Q: The target is an acyl dehydratase from Actinomycetes: MTLDTQTYAVTRADLVAYAEASGDHNPIHQDEDVARSVGLPGVIAHGMYTMALAARAVATWFPGAEVVSLGCKFTSPVVVPAEGAVDVVVAGEVKSSEDGLTTVALTVTSAGQKVLGMPKAVVRADG

The starting binder is a nanobody: QVQLQESGGGLVQPGGSLRLSCAASGTGDITFFLGWYRQAPGKERELVASIGSDGSTIYAESVEGRFTISRDNVKNTLYLQMNSLKPEDTAMYYCRDIELDSWGQGTQVTVSS

A: Every structure and binding effect discussed here is a computed prediction, not a laboratory measurement.

Q: The first round changes binder aspartate 29 to histidine, aspartate 54 to arginine and isoleucine 98 to valine. Is that an improvement?

A: No, a predicted regression, so the starting design remains the template for further changes. Its Ile98 rests against target Ile28 and Val38, and valine may be too short there. However, the variant cannot be placed reliably, and no single change can be blamed.

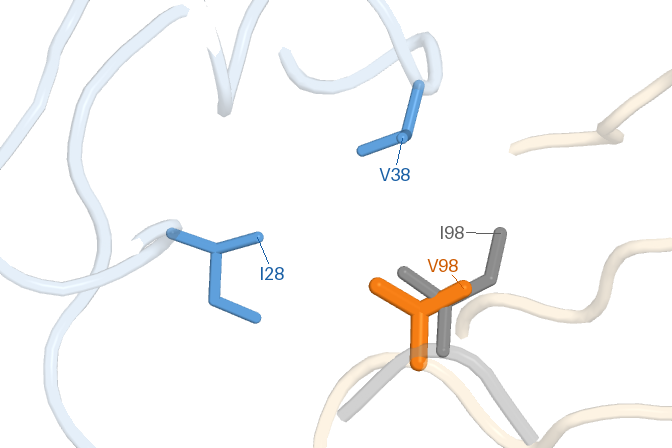
Isoleucine 98 to valine, with the old side chain gray, the new one orange, and target Ile28 and Val38 blue. Only one of the repeated predictions is pictured each time, with dashes for its possible hydrogen bonds; some don't hold up in repeat predictions, and the text doesn't count them.

Q: How does aspartate 54 to arginine, with leucine 100 to proline, rank against the template?

A: Below it in predicted binding. Neither original residue has a steady target contact and the new pose is uncertain, so contacts don't explain this. Proline might distort the binder's CDR3 loop.

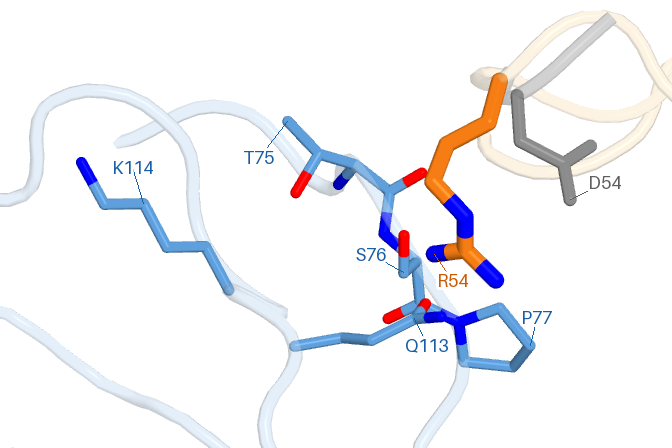
Aspartate 54 to arginine, overlaid on the template's pose, with target Thr75, Ser76, Pro77, Gln113 and Lys114.

Q: How does phenylalanine 32 to tyrosine, with glutamate 99 to tyrosine, compare in affinity?

A: It is predicted to match the template closely, and the template stays. Binder Phe32 contacts target Ile44, Phe74, Thr75 and Pro77, whereas Tyr32 keeps only Thr75. Binder Tyr99 covers target Ile44, Gly47 and Phe74, perhaps compensating, although hydrogen bonds to target Asn26 and Gly47 disappear.

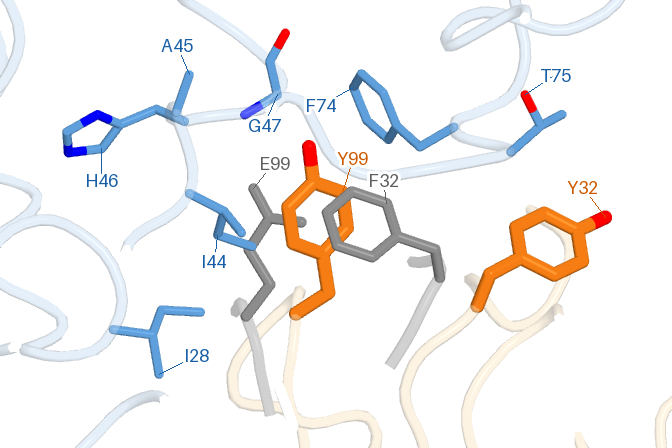
Phenylalanine 32 and glutamate 99 to tyrosine, with target Ile44, Gly47, Phe74 and Thr75.

Q: Does serine 50 to leucine improve binding, or is it a liability?

A: It's a predicted liability. Binder Ser50 hydrogen-bonds to the backbone of target Val38. Leucine lacks the hydroxyl and needs more room, which may be why no convincing pose emerges.

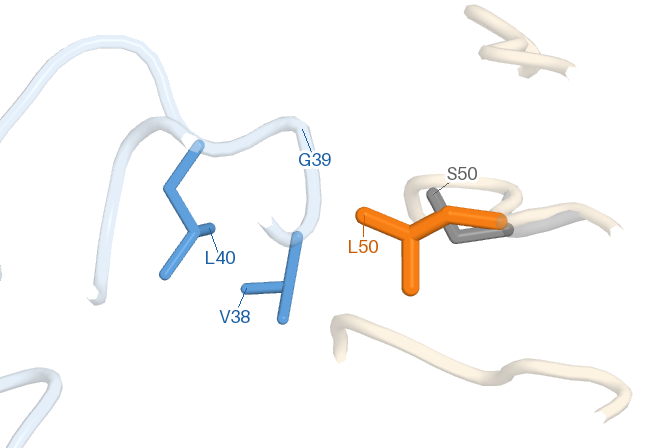
Serine 50 to leucine, overlaid on the template's pose, with target Val38, Gly39 and Leu40.

Q: With aspartate 29 to glutamate and isoleucine 98 to leucine, is binding tightened or loosened?

A: Loosened, going by the prediction, with no dependable pose. Both changes preserve chemistry, so length or branching may matter, either beside target Lys73 or against target Ile28 and Val38.

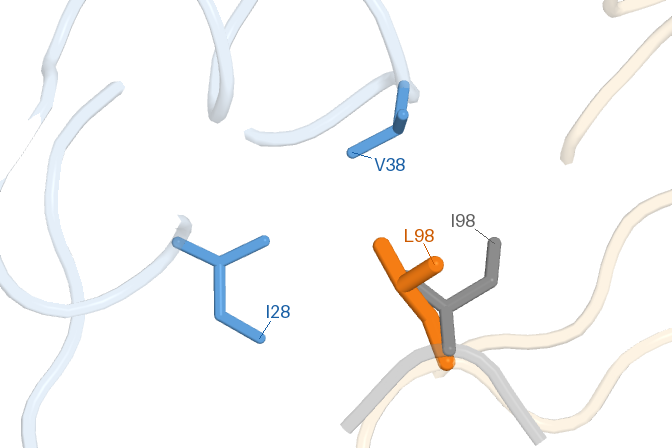
Isoleucine 98 to leucine, with target Ile28 and Val38.

Q: Do phenylalanine 32 to valine, serine 50 to arginine and glutamate 99 to glutamine leave binding unchanged?

A: No, predicted binding goes down, and the pose is unresolved. Three interface residues change together. Losing the binder's aromatic ring or crowding target Val38 could each contribute.

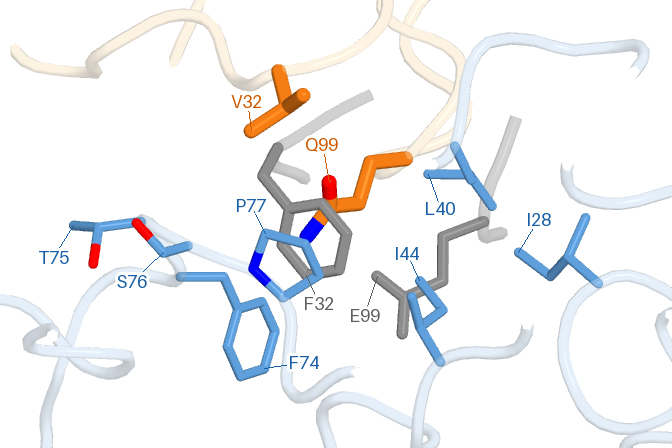
Glutamate 99 to glutamine and phenylalanine 32 to valine, with target Ile28, Ile44, Phe74 and Pro77.

Q: Is aspartate 29 to phenylalanine, with aspartate 101 to glutamine, an improvement?

A: No, a computed regression. These binder aspartates only graze target Lys73 and Asn26, respectively. Losing a negative charge near the lysine may hurt, but without a reliable pose that is conjecture.

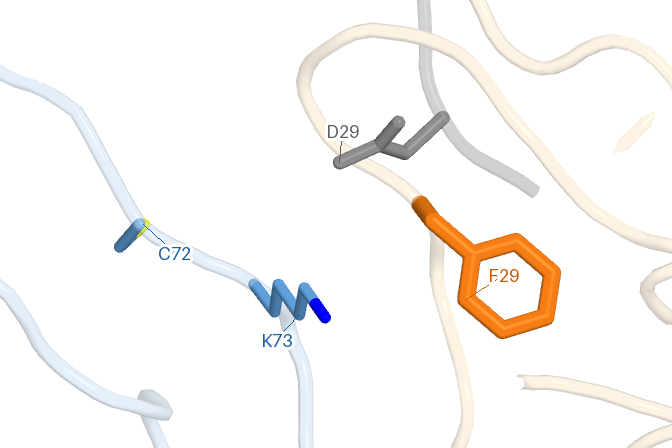
Aspartate 29 to phenylalanine, with target Cys72 and Lys73.

Q: Where does glycine 52 to leucine, with glutamate 99 to leucine and aspartate 101 to asparagine, rank?

A: Far above the template in predicted binding, so all three carry forward. Binder Leu99 trades hydrogen bonds for packing against target Gly47 and Phe74, suggesting that this patch suits a nonpolar side chain. Binder Leu52 and Asn101 make only glancing contacts.

Elsewhere, binder Phe32 gains a backbone-to-backbone hydrogen bond with target Phe74. Binder Asp29 settles against target Lys73, and binder Phe33 takes over from Ile98 against target Val38. No one change can take the credit.

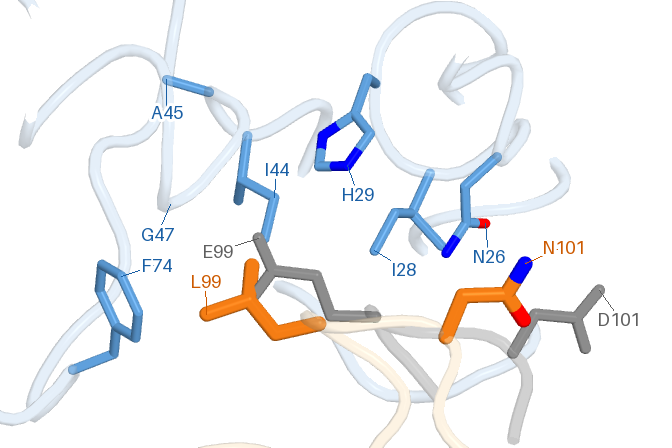
Glutamate 99 to leucine and aspartate 101 to asparagine, with target Asn26, Ile28, Gly47 and Phe74.

Q: How does affinity compare after isoleucine 30 to phenylalanine, threonine 31 to serine and leucine 99 to glutamate?

A: It is predicted to fall short of the new template. Binder Glu99 regains its hydrogen bond to target Gly47, but positions 99 and 31 both give up packing on target Phe74, plausibly the greater loss. Binder Phe30 finds no steady partner.

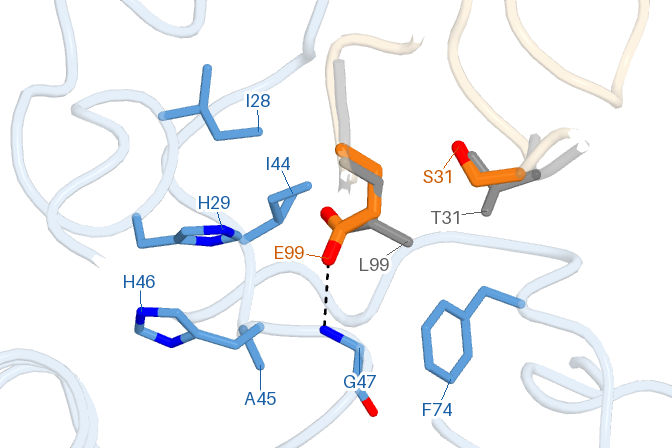
Leucine 99 to glutamate and threonine 31 to serine, with target Ile44, Gly47 and Phe74.

Q: Does arginine 96 to tyrosine, with leucine 99 to alanine, help, or is it a liability?

A: It's a large predicted liability, leaving no trustworthy pose. Alanine is probably too small to replace leucine against target Gly47 and Phe74, though replacing the binder's arginine near target Asn26 may also matter.

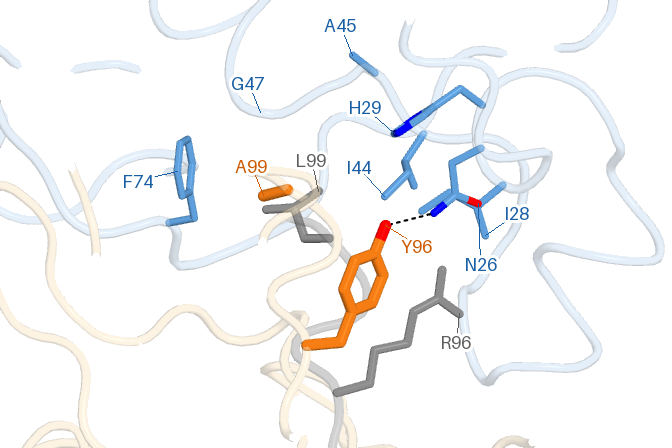
Leucine 99 to alanine and arginine 96 to tyrosine, with target Asn26, Gly47 and Phe74.

Q: Do phenylalanine 32 to proline and leucine 52 to glutamine tighten or loosen binding?

A: They loosen it greatly in the prediction, and placement becomes uncertain. Binder Phe32 lies across target Ile44 and Phe74 through Pro77. Proline lacks both the aromatic ring and a backbone NH, so it could disrupt packing and hydrogen bonding together. Glutamine's share is unknown.

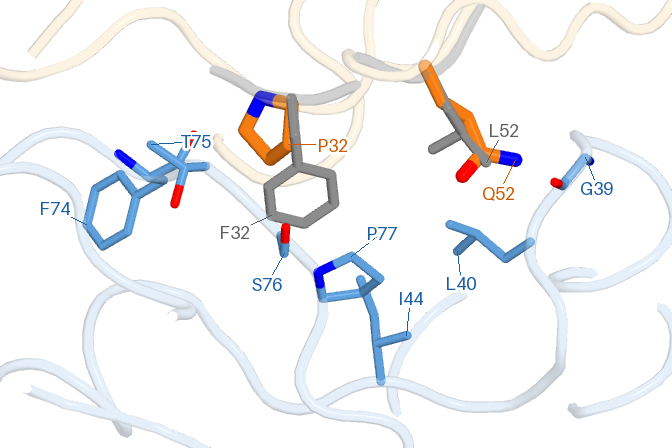
Phenylalanine 32 to proline and leucine 52 to glutamine, overlaid on the template's pose, with target Gly39, Leu40, Ile44 and Phe74.

Q: Does isoleucine 58 to lysine leave binding unchanged?

A: No, predicted binding goes up, and this becomes the template. Binder Lys58 keeps contact with target Val38 and Gly39 and also reaches Ser37, although binder Leu99 leaves target Gly47. Lysine's long chain may lie along this helix end while its charge stays in water.

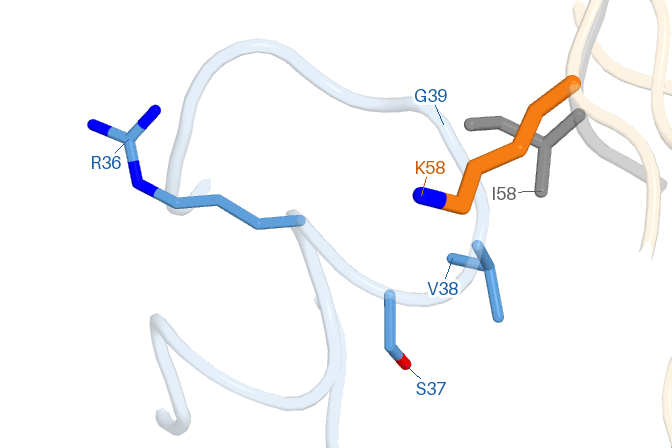
Isoleucine 58 to lysine, with target Arg36, Ser37, Val38 and Gly39.

Q: Is threonine 31 to methionine, with phenylalanine 33 to isoleucine, an improvement?

A: No, a large predicted regression. Binder Ile33 still meets target Val38 and Leu40, but binder Met31 loses target Phe74. Between them, Phe32 loses its backbone hydrogen bond and its contact with target Ile44, which probably outweighs packing gained elsewhere.

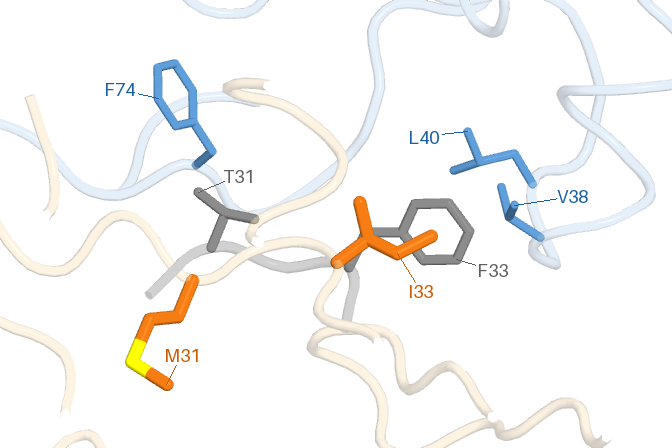
Phenylalanine 33 to isoleucine and threonine 31 to methionine, with target Val38, Leu40 and Phe74.

Q: How does threonine 31 to serine, with phenylalanine 33 to leucine, rank?

A: Above the template in predicted binding, and both changes are kept. Binder Ser31 only brushes target Phe74, and binder Leu33 retains target Leu40 but not Val38. Binder Ser50 and Ile98 now pack against that valine, so smaller side chains may let their neighbors settle closer.

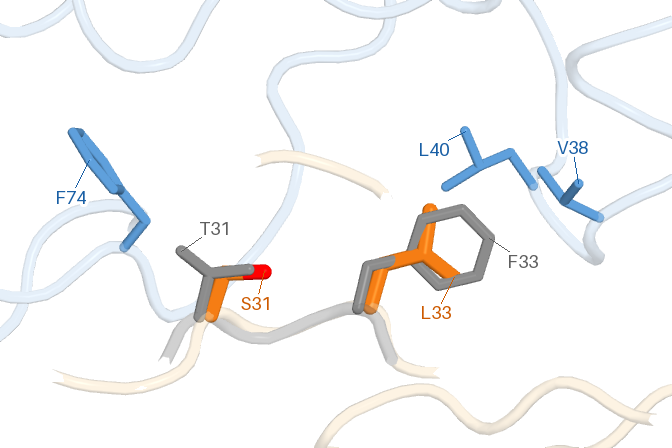
Phenylalanine 33 to leucine and threonine 31 to serine, with target Val38, Leu40 and Phe74.

Q: How does serine 31 to methionine, with serine 50 to histidine, compare in affinity?

A: It is predicted to fall far short, without a settled pose. Histidine may not fit where binder Ser50 bonds to target Val38, though methionine at 31 also features in an earlier steep drop.

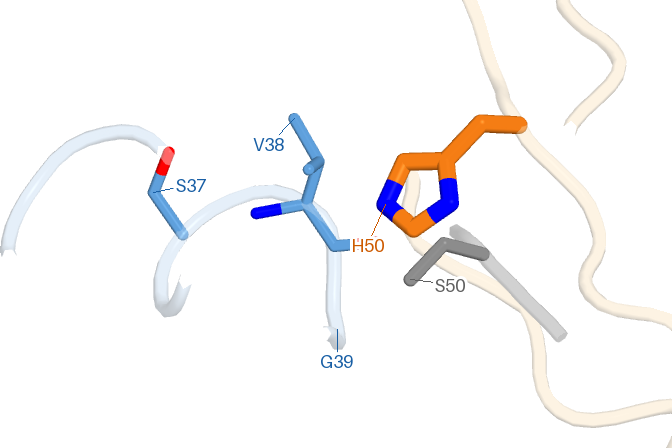
Serine 50 to histidine, with target Ser37, Val38 and Gly39.

Q: Are phenylalanine 32 to leucine, leucine 33 to phenylalanine and isoleucine 98 to threonine a help or a liability?

A: A large predicted liability. The pose is unclear, but shrinking the binder's Phe32 and putting a polar threonine against target Ile28 and Val38 could weaken two hydrophobic patches at once.

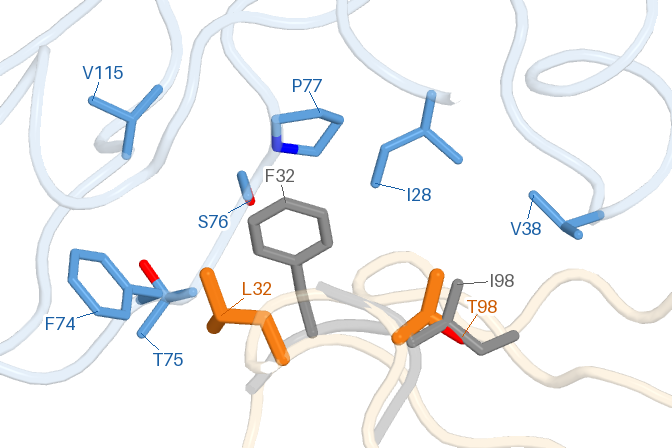
Phenylalanine 32 to leucine and isoleucine 98 to threonine, overlaid on the template's pose, with target Ile28, Val38, Phe74 and Pro77.

Q: With arginine 96 to tyrosine and isoleucine 98 to tyrosine, is binding tighter or looser?

A: Looser, as modelled. Binder Tyr96 hydrogen-bonds to target Asn26, but binder position 98 loses its backbone bond to that residue. Binder Ser53 also loses its bond to target Thr75, suggesting that the rings shift the fit.

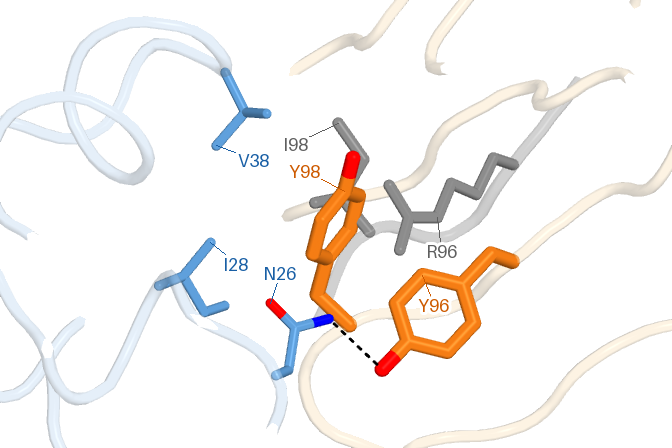
Isoleucine 98 and arginine 96 to tyrosine, with target Asn26, Ile28 and Val38.

Q: Does phenylalanine 32 to valine alone leave binding unchanged?

A: No, predicted binding drops sharply. Valine still touches target Phe74 through Pro77, but loses target Ile44 and the backbone bond with Phe74. This isolated change suggests that the ring both fills space and positions the binder's backbone.

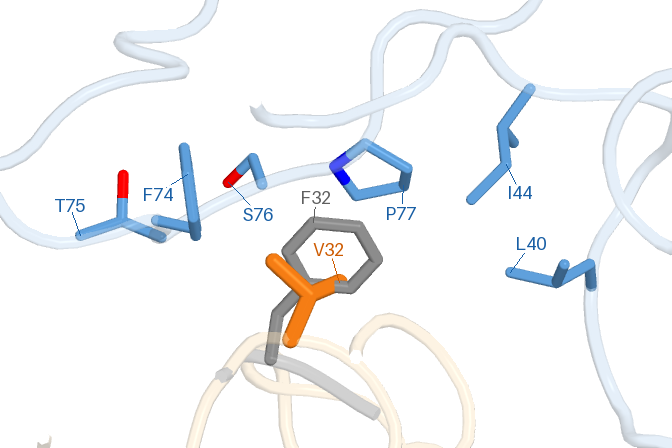
Phenylalanine 32 to valine, with target Leu40, Ile44 and Phe74 through Pro77.

Q: Is aspartate 29 to serine, with serine 31 to asparagine, an improvement?

A: No, a large predicted regression. These positions lose touch with target Lys73 and Phe74, and binder Phe32 again loses its backbone bond and target Ile44. Its neighbors apparently help hold it in place.

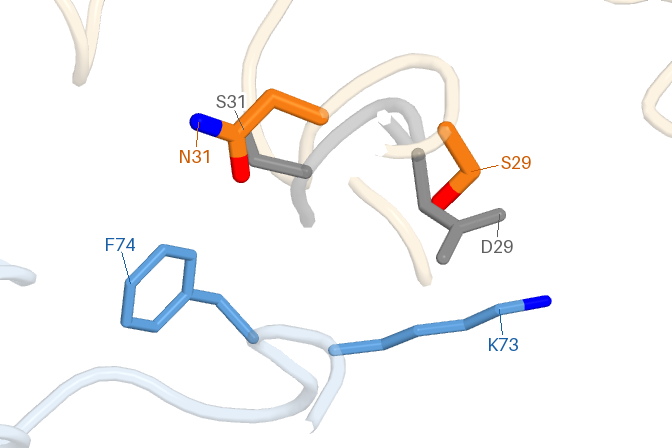
Aspartate 29 to serine and serine 31 to asparagine, with target Lys73 and Phe74.

Q: Which design is best overall?

A: The template carrying Ser31, Leu33, Leu52, Lys58, Leu99 and Asn101 has a confidently modelled interface and is predicted to bind far better than the start: QVQLQESGGGLVQPGGSLRLSCAASGTGDISFLLGWYRQAPGKERELVASILSDGSTKYAESVEGRFTISRDNVKNTLYLQMNSLKPEDTAMYYCRDILLNSWGQGTQVTVSS

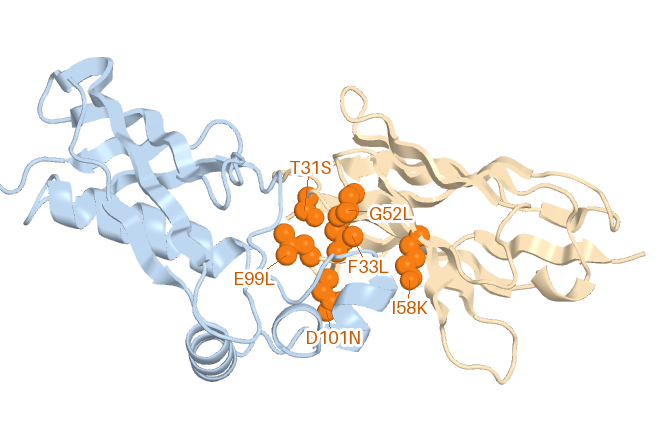
The final complex, with the target pale blue, the binder pale orange and changed side chains as orange spheres.

Q: What does this target want from a binder?

A: The predictions favor phenylalanine at binder position 32, spanning target Ile44 and Phe74 through Pro77, with a backbone bond to Phe74. Around it they favor aliphatic binder residues: Leu33 on target Leu40, Ile98 on target Ile28 and Val38, and Leu99 on target Phe74.

Among polar binder residues, they favor Ser50 and Ser53 bonding to the target backbone, Asp29 beside target Lys73, and Lys58 reaching target Ser37. They disfavor shrinking position 32 or enlarging 50, and probably also bulk at 31 or replacing Asp29 or Ile98. Only positions 32, 50 and 58 are changed singly, so the other preferences are less certain.